The target is a rubrerythrin diiron-binding domain-containing protein from Clostridia.

Target sequence: MSELFSLEDIFNIMIELESMGNEHYSYMSDTTNNAKLKVLFKQLAEAELAHKELYEQFKTESISFSHEKVDKEYKAYIEVLLNQTVQFLNESRVISNFEKGFSISIQLEKDTILFLNEIRSIIEASYHEAIDKVITQEKGHLKALYEFKDKIK

Starting minibinder sequence: QLFDFRDYSGLSAAEALERAIAAYESGDEEAFFEYFLAYLVKRGKDGDYSFVRRFRSNPSGASLDRRAQFRYFDYQDAQIEDLFDDDDDDFDQ

This is the structural model for those sequences.
Amino acid sequence: MSELFSLEDIFNIMIELESMGNEHYSYMSDTTNNAKLKVLFKQLAEAELAHKELYEQFKTESISFSHEKVDKEYKAYIEVLLNQTVQFLNESRVISNFEKGFSISIQLEKDTILFLNEIRSIIEASYHEAIDKVITQEKGHLKALYEFKDKIK
Amino acid sequence: QLFDFRDYSGLSAAEALERAIAAYESGDEEAFFEYFLAYLVKRGKDGDYSFVRRFRSNPSGASLDRRAQFRYFDYQDAQIEDLFDDDDDDFDQ
């Protein structure tokens, strides 16, 4: 029998991604000597924490929902995307290189936006307003990272 | 019109949360939103997240919590945008 995503599995994936993002941005904030970058990365870490808290509420509120599931092929696709993000974050920690960490930050925002759009397409419409708010924030994060990158060139 | 944000500069994150809980319990939804927003802003500066779990485990507050979170998202977006005002000269300190 194929293994399927439950609603709880989806929320746990979203929570894990935000936790890793919070750890990454906290690390970037702690390691930079640039005052504006330190503030930027602290703000990004706080946003990731706020998203995680939202998704934890989704789990608490989803007490009597249908056990609708996504097929095995789609689960495998989502797991590949998640594993790629985990690999990039692990490389950032092993290689103490601020420029690489900055590039990982940009990729993290892109991967998060991809994940959220994929999840939005398969999750109940009642979650869409909140997910759209998060997507808007992540796009703003990506824009801010590129704008700062342009200033340091 | 934008909401009228009170001056909470003298409150700790814990004090703001206590006032938000009191406002919620008395049915003063606007005061709840203002104090809870202040709590969210200050917890990031104070690093004190201990009270969040207690309020969050109260299901009757979940709907108001969601609306305050959206206001907090808007605040966070504005803070990031402020980093990119034209102030390169100020950076050179």
């Amino acid at each position: 029998m194929s293994e399927l995503f439950s609603l709880e599995d989806i929320f746990n994936i979203m929570i894990e991604l935000e936790s890793m993002g919070n750890e990454h941005y906290s690390y970037m904030s702690d390691t930079t000597n640039n005052a504006k970058l330190k503030v930027l990365f602290k703000q990004l870490a706080e946003a990731e924490l706020a998203h995680k808290e939202l998704y934890e509420q989704f789990k608490t509120e989803s007490i009597s929902f249908s056990h609708e599931k996504v097929d095995k092929e789609y689960k495998a696709y989502i797991e590949v995307l998640l594993n790629q993000t985990v690999q990039f974050l692990n490389e950032s920690r092993v290689i103490s290189n601020f420029e690489k960490g900055f590039s990982i930050s940009i990729q993290l925002e892109k991967d998060t936006i991809l994940f959220l759009n994929e999840i939005r397409s398969i999750i109940e419409a009642s979650y869409h307003e909140a997910i759209d708010k998060v997507i808007t924030q992540e796009k703003g994060h990506l824009k801010a990272l590129y704008e700062f990158k342009d200033k340091i060139k | 019109q934008l909401f009228d944000f009170r001056d909470y500069s003298g409150l700790s994150a814990a004090e703001a949360l206590e006032r938000a809980i009191a406002a919620y319990e008395s049915g003063d939804e606007e005061a709840f939103f203002e104090y809870f927003l202040a709590y969210l802003v200050k917890r990031g500066k104070d690093g004190d997240y201990s009270f969040v779990r207690r309020f969050r485990s109260n299901p009757s507050g979940a709907s108001l919590d969601r609306r305050a979170q959206f206001r907090y998202f808007d605040y966070q977006d504005a803070q990031i945008e402020d980093l990119f005002d034209d102030d390169d000269d100020d950076f050179d300190q």

All structures here are modeled rather than measured, so every effect on binding is a prediction.

## Design 1: F70Y and D74Y

Both substitutions lie in the binder's fifth helix. Phe70 packs against target Glu129, Ala130 and Lys133, while Asp74 forms a salt bridge with the same lysine. At first look, the pair is predicted to hurt binding severely.

The model cannot place this variant reliably, so its contacts are unknown. Replacing a charge partner with a bulky ring could be costly, as could adding a hydroxyl to a packed one, but the effects cannot be separated. The starting design remains the parent, the best sequence so far and the basis for further substitutions.

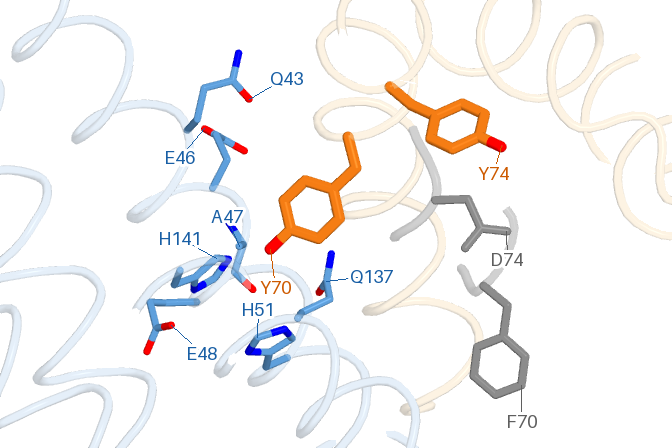
F70Y and D74Y, laid onto the parent's pose near target Glu46, Ala47, His51 and Gln137, with old side chains gray, new ones orange and target residues blue. Only one of the repeated predictions is pictured each time, with dashes for its possible hydrogen bonds; the text follows the consensus of the predictions, so the two can differ.

## Design 2: F84V

Binder Phe84, late in the fifth helix, rests on target Ala144, Glu147 and Phe148. Under F84V, the modeled interface becomes neither stronger nor weaker.

Valine reaches the same residues, and binder Gln69 gains a hydrogen bond to target Gln57. The patch apparently accepts a small nonpolar group in place of a ring. The parent keeps Phe84.

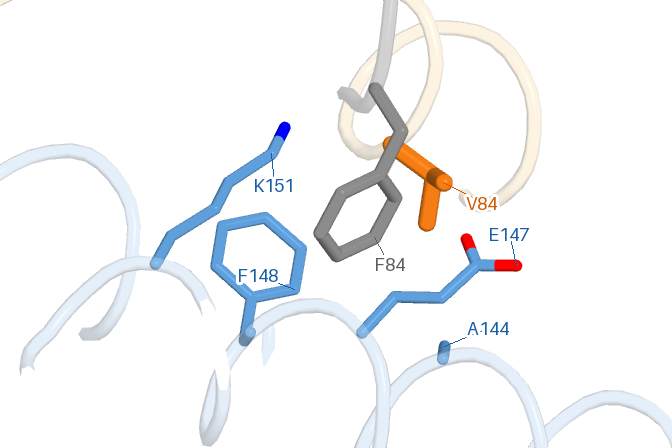
F84V beside target Ala144, Glu147, Phe148 and Lys151.

## Design 3: Q76R and F84Q

Binder Gln76, in the same helix, packs on target Ala47 and hydrogen-bonds to Gln137 and the backbone of Glu46. Phe84 covers the patch around target Phe148. In the Q76R/F84Q variant, the predicted interaction is weakened.

The binder adopts a different pose, and neither new residue keeps a lasting contact. Arginine may fit poorly where an amide bridges two target helices, and glutamine may be too polar for position 84, but either could be responsible. Both are discarded.

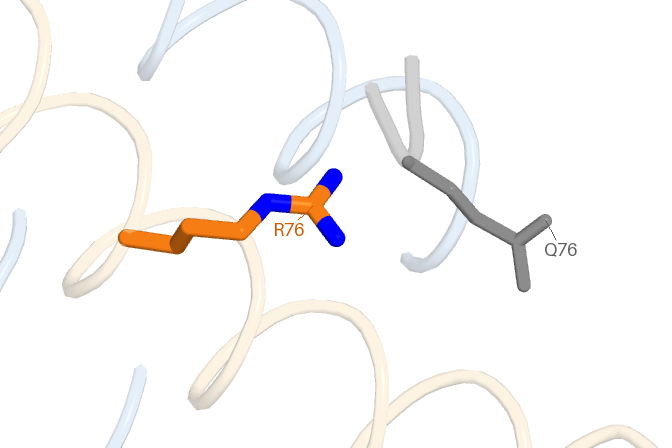
Q76R, with the parent laid onto the new pose and no target residue close enough to draw.

## Design 4: A62Q and D65Y

Early in the fifth helix, binder Ala62 has no persistent partner and Asp65 only grazes target Gln57. The binder carrying A62Q and D65Y is predicted to outperform the parent.

Tyr65 packs on target Gln57 and hydrogen-bonds to Glu53, while Gln62 brushes Gln57 and Glu61. Longer side chains seem to bring an underused stretch of helix into contact, and removing a carboxylate near target glutamates may also help. Neither substitution is tested alone. This design becomes the parent.

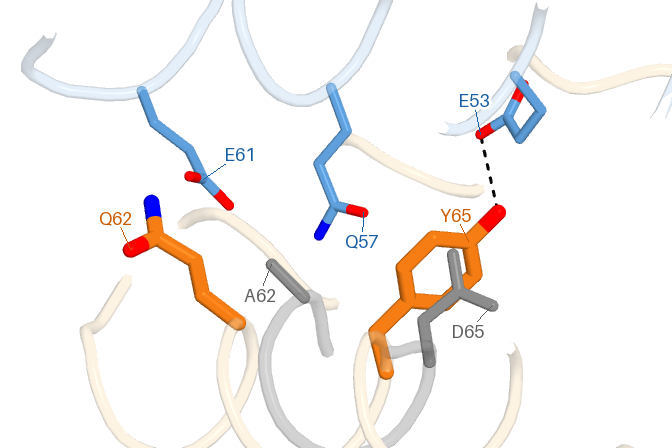
D65Y and A62Q with target Glu53, Gln57 and Glu61.

## Design 5: F84L

Binder Phe84 still lies against target Ala144, Glu147 and Phe148. Introducing F84L is expected to raise binding.

Leucine keeps those partners. Elsewhere, binder Gln62 settles against target Glu61, while the contacts of Tyr49 with target Glu53, Arg66 with target Gln57 and the Leu83 backbone with target Lys36 lapse. Leucine may fit the patch more comfortably in this parent, though the contacts do not clearly explain the gain. F84L is carried forward.

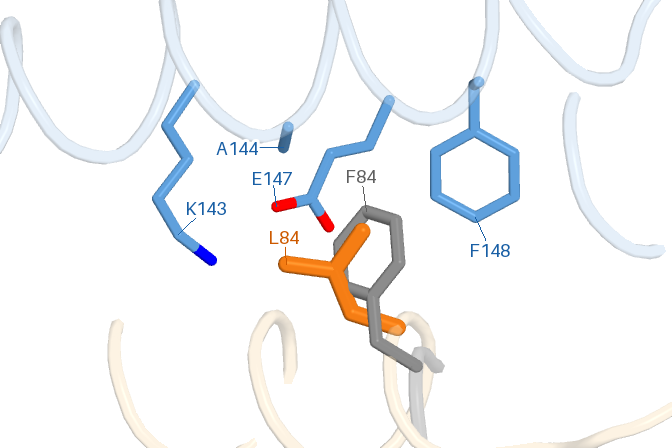
F84L beside target Lys143, Ala144, Glu147 and Phe148.

## Design 6: Q69E and F70S

In the middle of the fifth helix, binder Gln69 packs on target Leu54, and Phe70 on target Glu129, Ala130 and Lys133. Together, Q69E and F70S seem to hurt predicted binding.

Glu69 still meets Leu54 but brings a negative charge close to target Glu53. Ser70 hydrogen-bonds to Lys133 and gives up the ring's packing. Binder Arg66 also leaves target Leu54, while Tyr49 regains contact with target Glu53. Repulsion and lost packing are both plausible causes, and the parent stands.

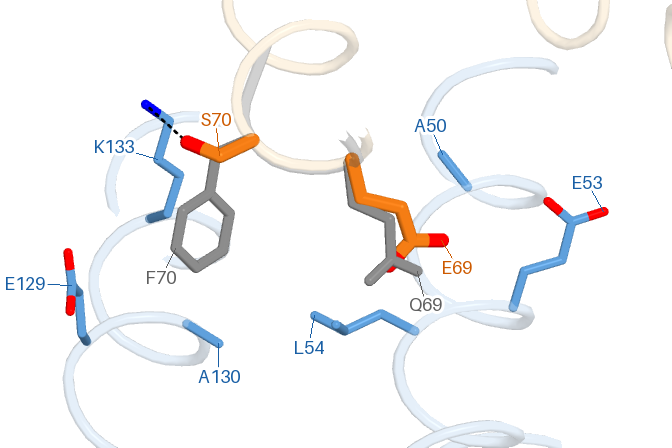
Q69E and F70S among target Ala50, Glu53, Leu54, Glu129, Ala130 and Lys133.

## Design 7: Q69M and I80L

Binder Gln69 touches target Leu54, and Ile80, three turns along the helix, touches target Gln43. With Q69M and I80L, the interface is predicted to become stronger.

Met69 spans target Ala50 and Leu54, a nonpolar surface that should suit its flexible, hydrophobic chain. Leu80 packs on another target helix, at His141 and Ala144. Binder Arg66 trades its contact with Leu54 for a hydrogen bond to the backbone of target Ser126. Better nonpolar fit is the likely reason, with credit belonging to the pair. Both enter the parent.

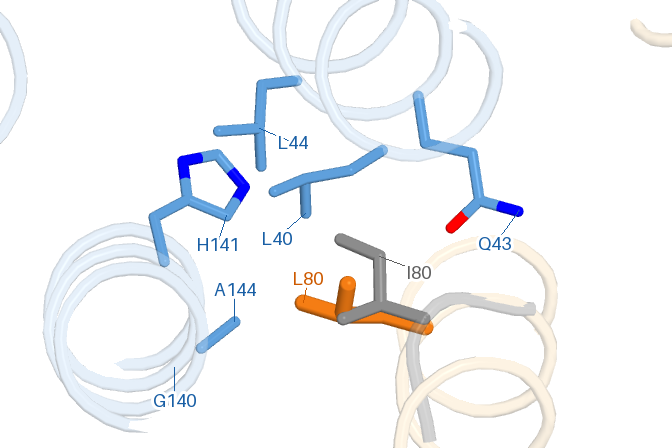
I80L among target Leu40, Gln43, His141 and Ala144.

## Design 8: Y49F

Tyr49, in the binder's fourth helix, now hydrogen-bonds to target Glu53. In the Y49F variant, the computed interaction is weakened.

Without the hydroxyl, that bond is gone and the ring lies on target Leu49. Binder Gln76 also loses its bond to the backbone of target Glu46. The hydroxyl may matter when the ring finds little else to replace it. Tyr49 stays.

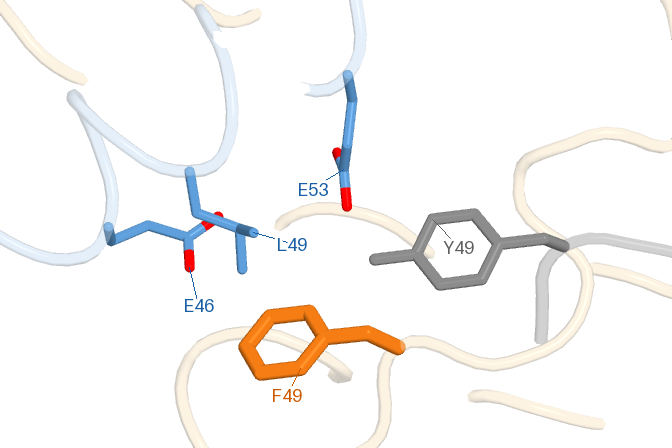
Y49F near target Glu46, Leu49 and Glu53, with the parent laid onto the new pose.

## Design 9: Q79R

Binder Gln79, in the fifth helix, makes only glancing contact with target Gln43. The binder carrying Q79R is predicted to match the parent.

Arginine packs on Gln43 and forms a salt bridge with target Glu46, and binder Tyr65 gains contact with target Leu54. Ion pairs at a protein surface often barely repay the cost of displacing water, which may be the case here. Q79R is not kept.

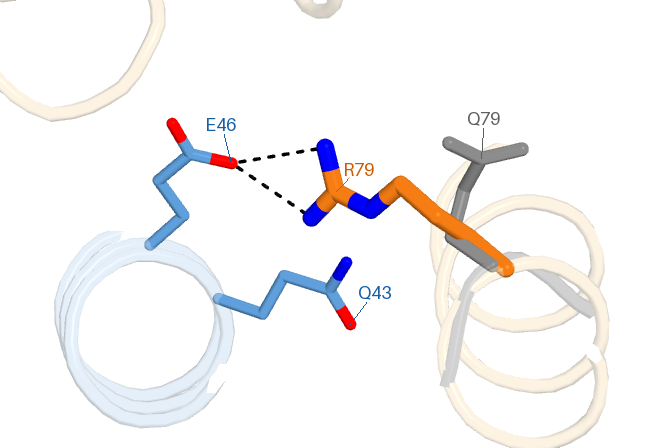
Q79R with target Gln43 and Glu46.

## Design 10: Y49F and Q79R

This design combines substitutions at binder Tyr49, which bonds to target Glu53, and Gln79, which skims target Gln43. Introducing both is expected to leave binding intact.

Arg79 again pairs with target Glu46. Phe49 now lies across target Glu53, Glu56 and Gln57, and binder Val52 also reaches Gln57. These contacts may offset the missing hydroxyl, suggesting that the cost of Y49F depends on its surroundings. The parent is unchanged.

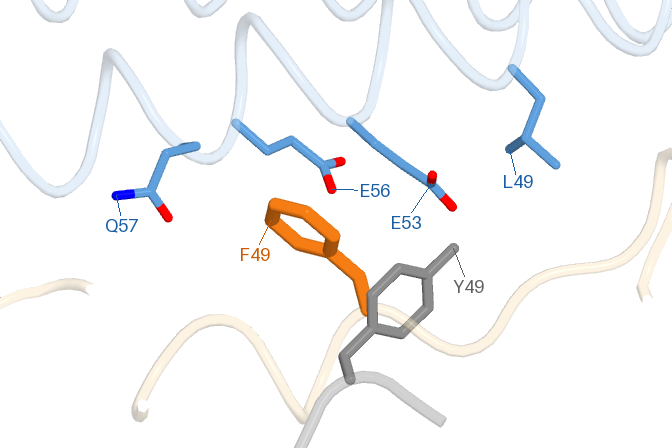
Y49F beside target Leu49, Glu53, Glu56 and Gln57.

## Design 11: R66E

Binder Arg66, in the fifth helix, packs on target Phe58, forms a salt bridge with Glu61 and hydrogen-bonds to the Ser126 backbone. On first assessment, R66E is predicted to hurt binding.

Glutamate keeps the Phe58 contact but loses both polar links and faces the like charge of Glu61, which probably explains the decline. Around target Glu46, binder Arg43 and Tyr72 gain contacts while Gln76 loses its hydrogen bond. Arg66 is retained.

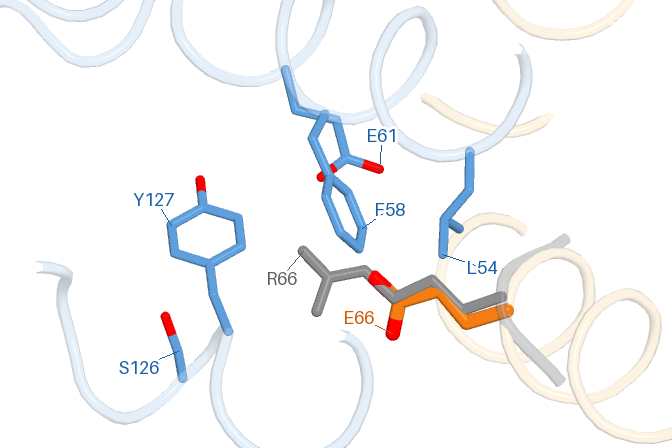
R66E with target Phe58, Glu61 and Ser126.

## Design 12: Y72I

Binder Tyr72, midway along the fifth helix, packs on target Ala50. Under Y72I, the modeled interface becomes much weaker.

Isoleucine scarcely reaches the alanine. A broad ring may be needed to cover so small a side chain, and a β-branched residue is less suited to a helix, although the contact change alone is modest for so large a loss. The parent keeps Tyr72.

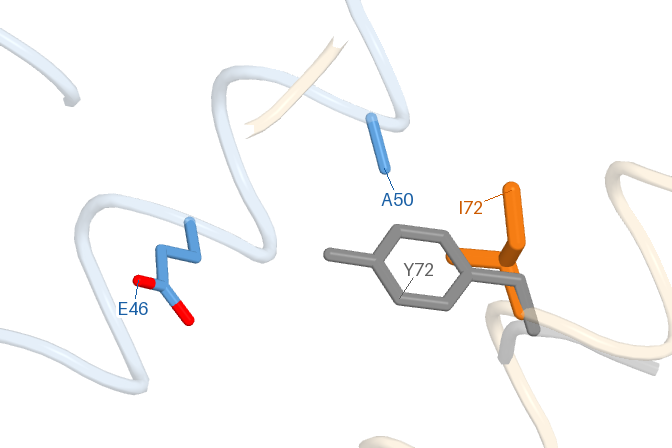
Y72I near target Glu46 and Ala50.

## Design 13: D46P

Binder Asp46 sits in a loop before the fourth helix and has no regular contact with the target. In the D46P variant, the predicted interaction is preserved.

Proline packs on target Leu49, and binder Tyr65 gains packing and a hydrogen bond with target Glu53. The loop seems to accommodate proline's restricted backbone, but the added contacts bring no clear advantage. D46P is set aside.

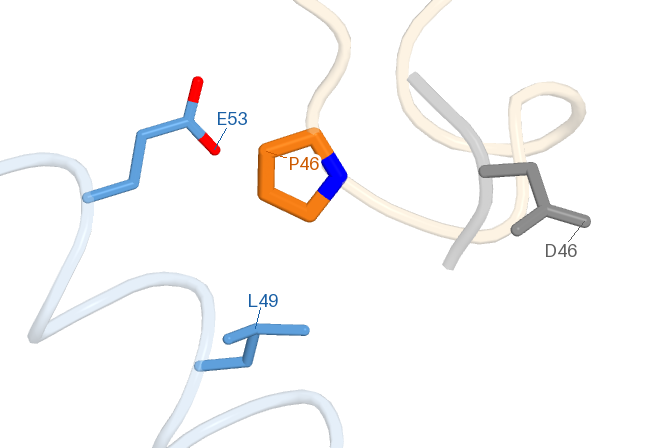
D46P near target Leu49 and Glu53, with the parent laid onto the new pose.

## Design 14: F91Y

Phe91, in the binder's C-terminal tail, lies against target Asn34, Lys36, Leu37, Phe148 and Lys151. The binder carrying F91Y is computed to bind about as well as the parent.

Yet Tyr91 holds none of these contacts consistently. The acidic tail is probably mobile, and its packing may contribute less than a single structure suggests. Phe91 remains.

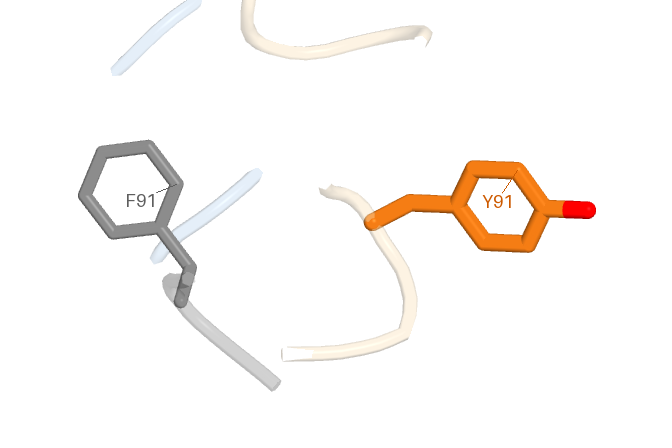
F91Y, with the parent laid onto the new pose and no target residue within drawing range.

## Design 15: L84F

Binder Leu84 packs on target Ala144, Glu147 and Phe148, and this substitution restores the starting residue. Introducing L84F is predicted to leave binding essentially unchanged.

The ring touches Glu147 and Phe148 but not Ala144, and binder Asp86 loses its packing on target Lys36. Leucine's earlier advantage does not recur, perhaps because neighboring Leu80 now also covers Ala144. The parent keeps Leu84.

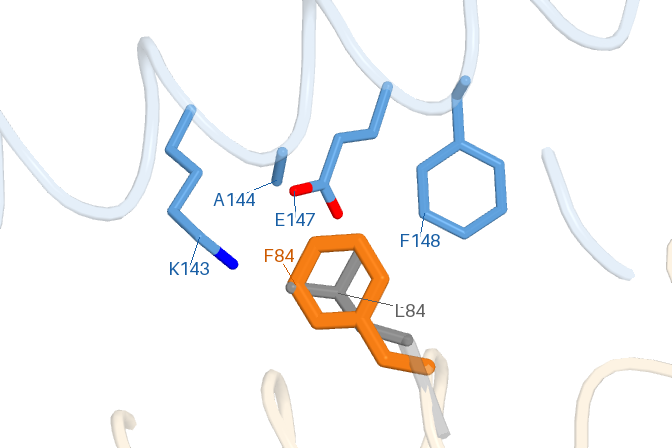
L84F beside target Lys143, Ala144, Glu147 and Phe148.

## Design 16: R66S and Y72L

Binder Arg66 engages target Phe58, Glu61 and Ser126, and Tyr72 covers target Ala50. Taken together, R66S and Y72L appear to hurt binding in the model.

Ser66 only brushes target Leu54 and Phe58, and Leu72 hardly meets Ala50. Both replacements seem too short to do the work of the originals. Their shares of the loss are unknown, but it agrees with the earlier substitutions at each position. Neither is adopted.

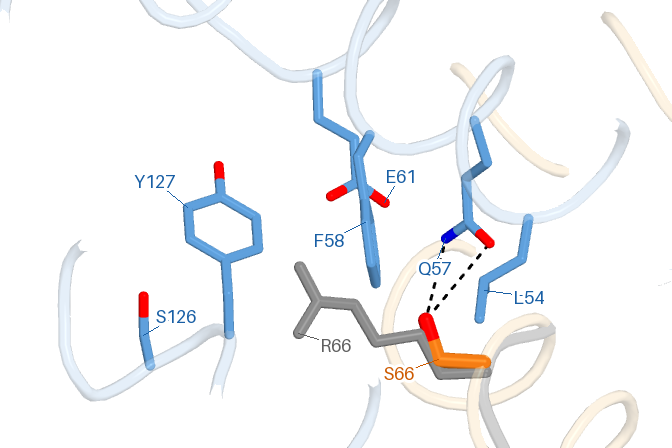
R66S near target Leu54, Phe58, Glu61 and Ser126.

## Design 17: Y65R

In the current parent, binder Tyr65 packs on target Gln57. Under Y65R, the interface is expected to become weaker.

Arginine leaves Gln57 for a salt bridge with target Glu61. Binder Arg43 gains contacts with target Glu46, Leu49 and Glu53, while Leu80 loses target His141. Since Arg66 already pairs with Glu61 in the parent, another cation there may be a poor trade for aromatic packing. Tyr65 stays.

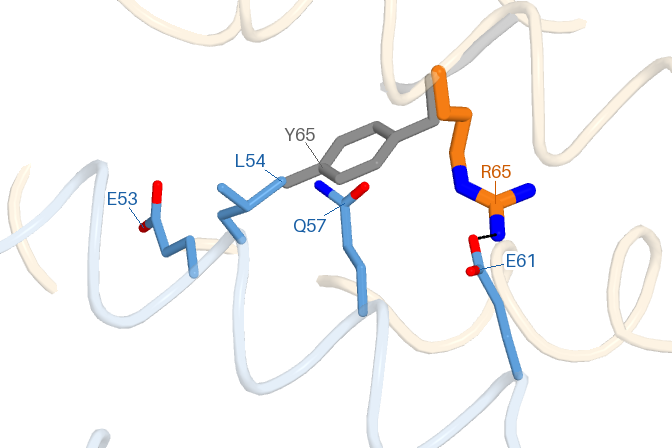
Y65R among target Glu53, Leu54, Gln57 and Glu61.

## Design 18: M69P

Binder Met69 lies within the fifth helix, against target Ala50 and Leu54. In the M69P variant, the predicted interaction is greatly weakened.

Proline retains only Leu54. Losses spread along the helix: binder Gln62 leaves target Glu61, Arg66 its bond to target Ser126, and Leu80 target His141. Proline lacks the amide hydrogen a helix needs, so it probably distorts the main binding element. The substitution is rejected.

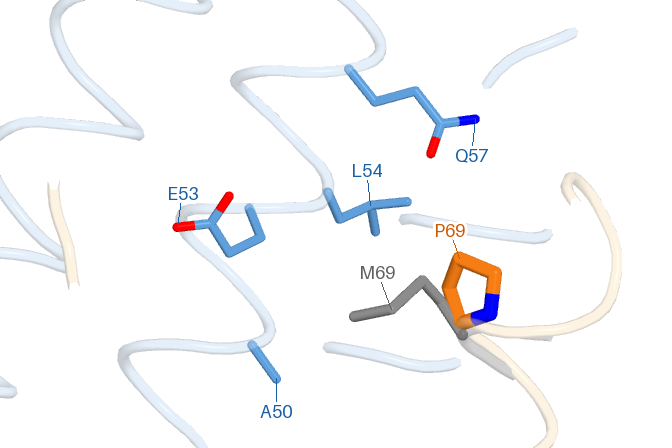
M69P with target Ala50, Glu53, Leu54 and Gln57.

## What the target favors

The best binder overall is Design 7, which carries A62Q, D65Y, Q69M, I80L and F84L and is predicted, with a confidently modeled interface, to bind far better than the starting design.

Final sequence: QLFDFRDYSGLSAAEALERAIAAYESGDEEAFFEYFLAYLVKRGKDGDYSFVRRFRSNPSGQSLYRRAMFRYFDYQDAQLEDLLDDDDDDFDQ

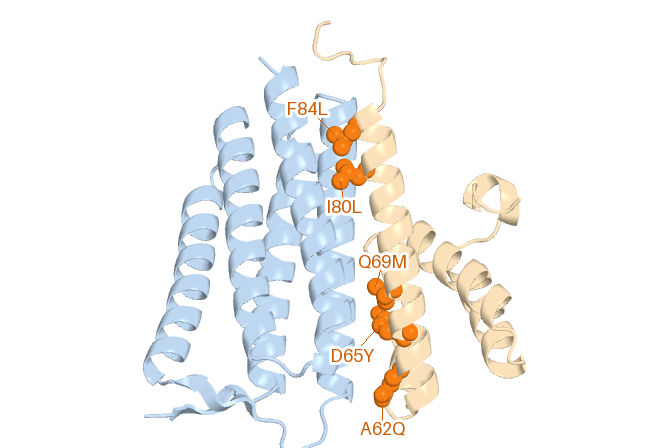
The whole final complex, with the target pale blue, the binder pale orange and side chains that differ from the start as orange spheres.

The predictions favor an unbroken fifth helix laying nonpolar side chains along the target's helices. At its center are Met69 on target Ala50 and Leu54, Tyr72 on target Ala50, and Phe70 on target Ala130 and its neighbors. Binder Phe73, never varied, sits among target Ala50, His51, Leu54, Lys133, Val134 and Gln137. Farther along, binder Leu80, Leu83 and Leu84 cover the surface around target Leu40, His141, Ala144 and Phe148. Position 84 accepts several nonpolar residues, whereas position 72 appears to need its ring.

Around this core, the models favor tyrosine at 65 against target Gln57, arginine at 66 for target Glu61 and Ser126, and hydrogen-bonding groups from Tyr49 to target Glu53 and Gln76 to target Glu46 and Gln137. The support for Phe70 and Gln76 comes only from paired substitutions.

The predictions argue against proline within the binding helix, acidic residues facing target Glu61 and possibly Glu53, and shorter side chains at 66 and 72. They show little return from an extra salt bridge at 79 or from the changes tried in the loop and tail, at 46 and 91.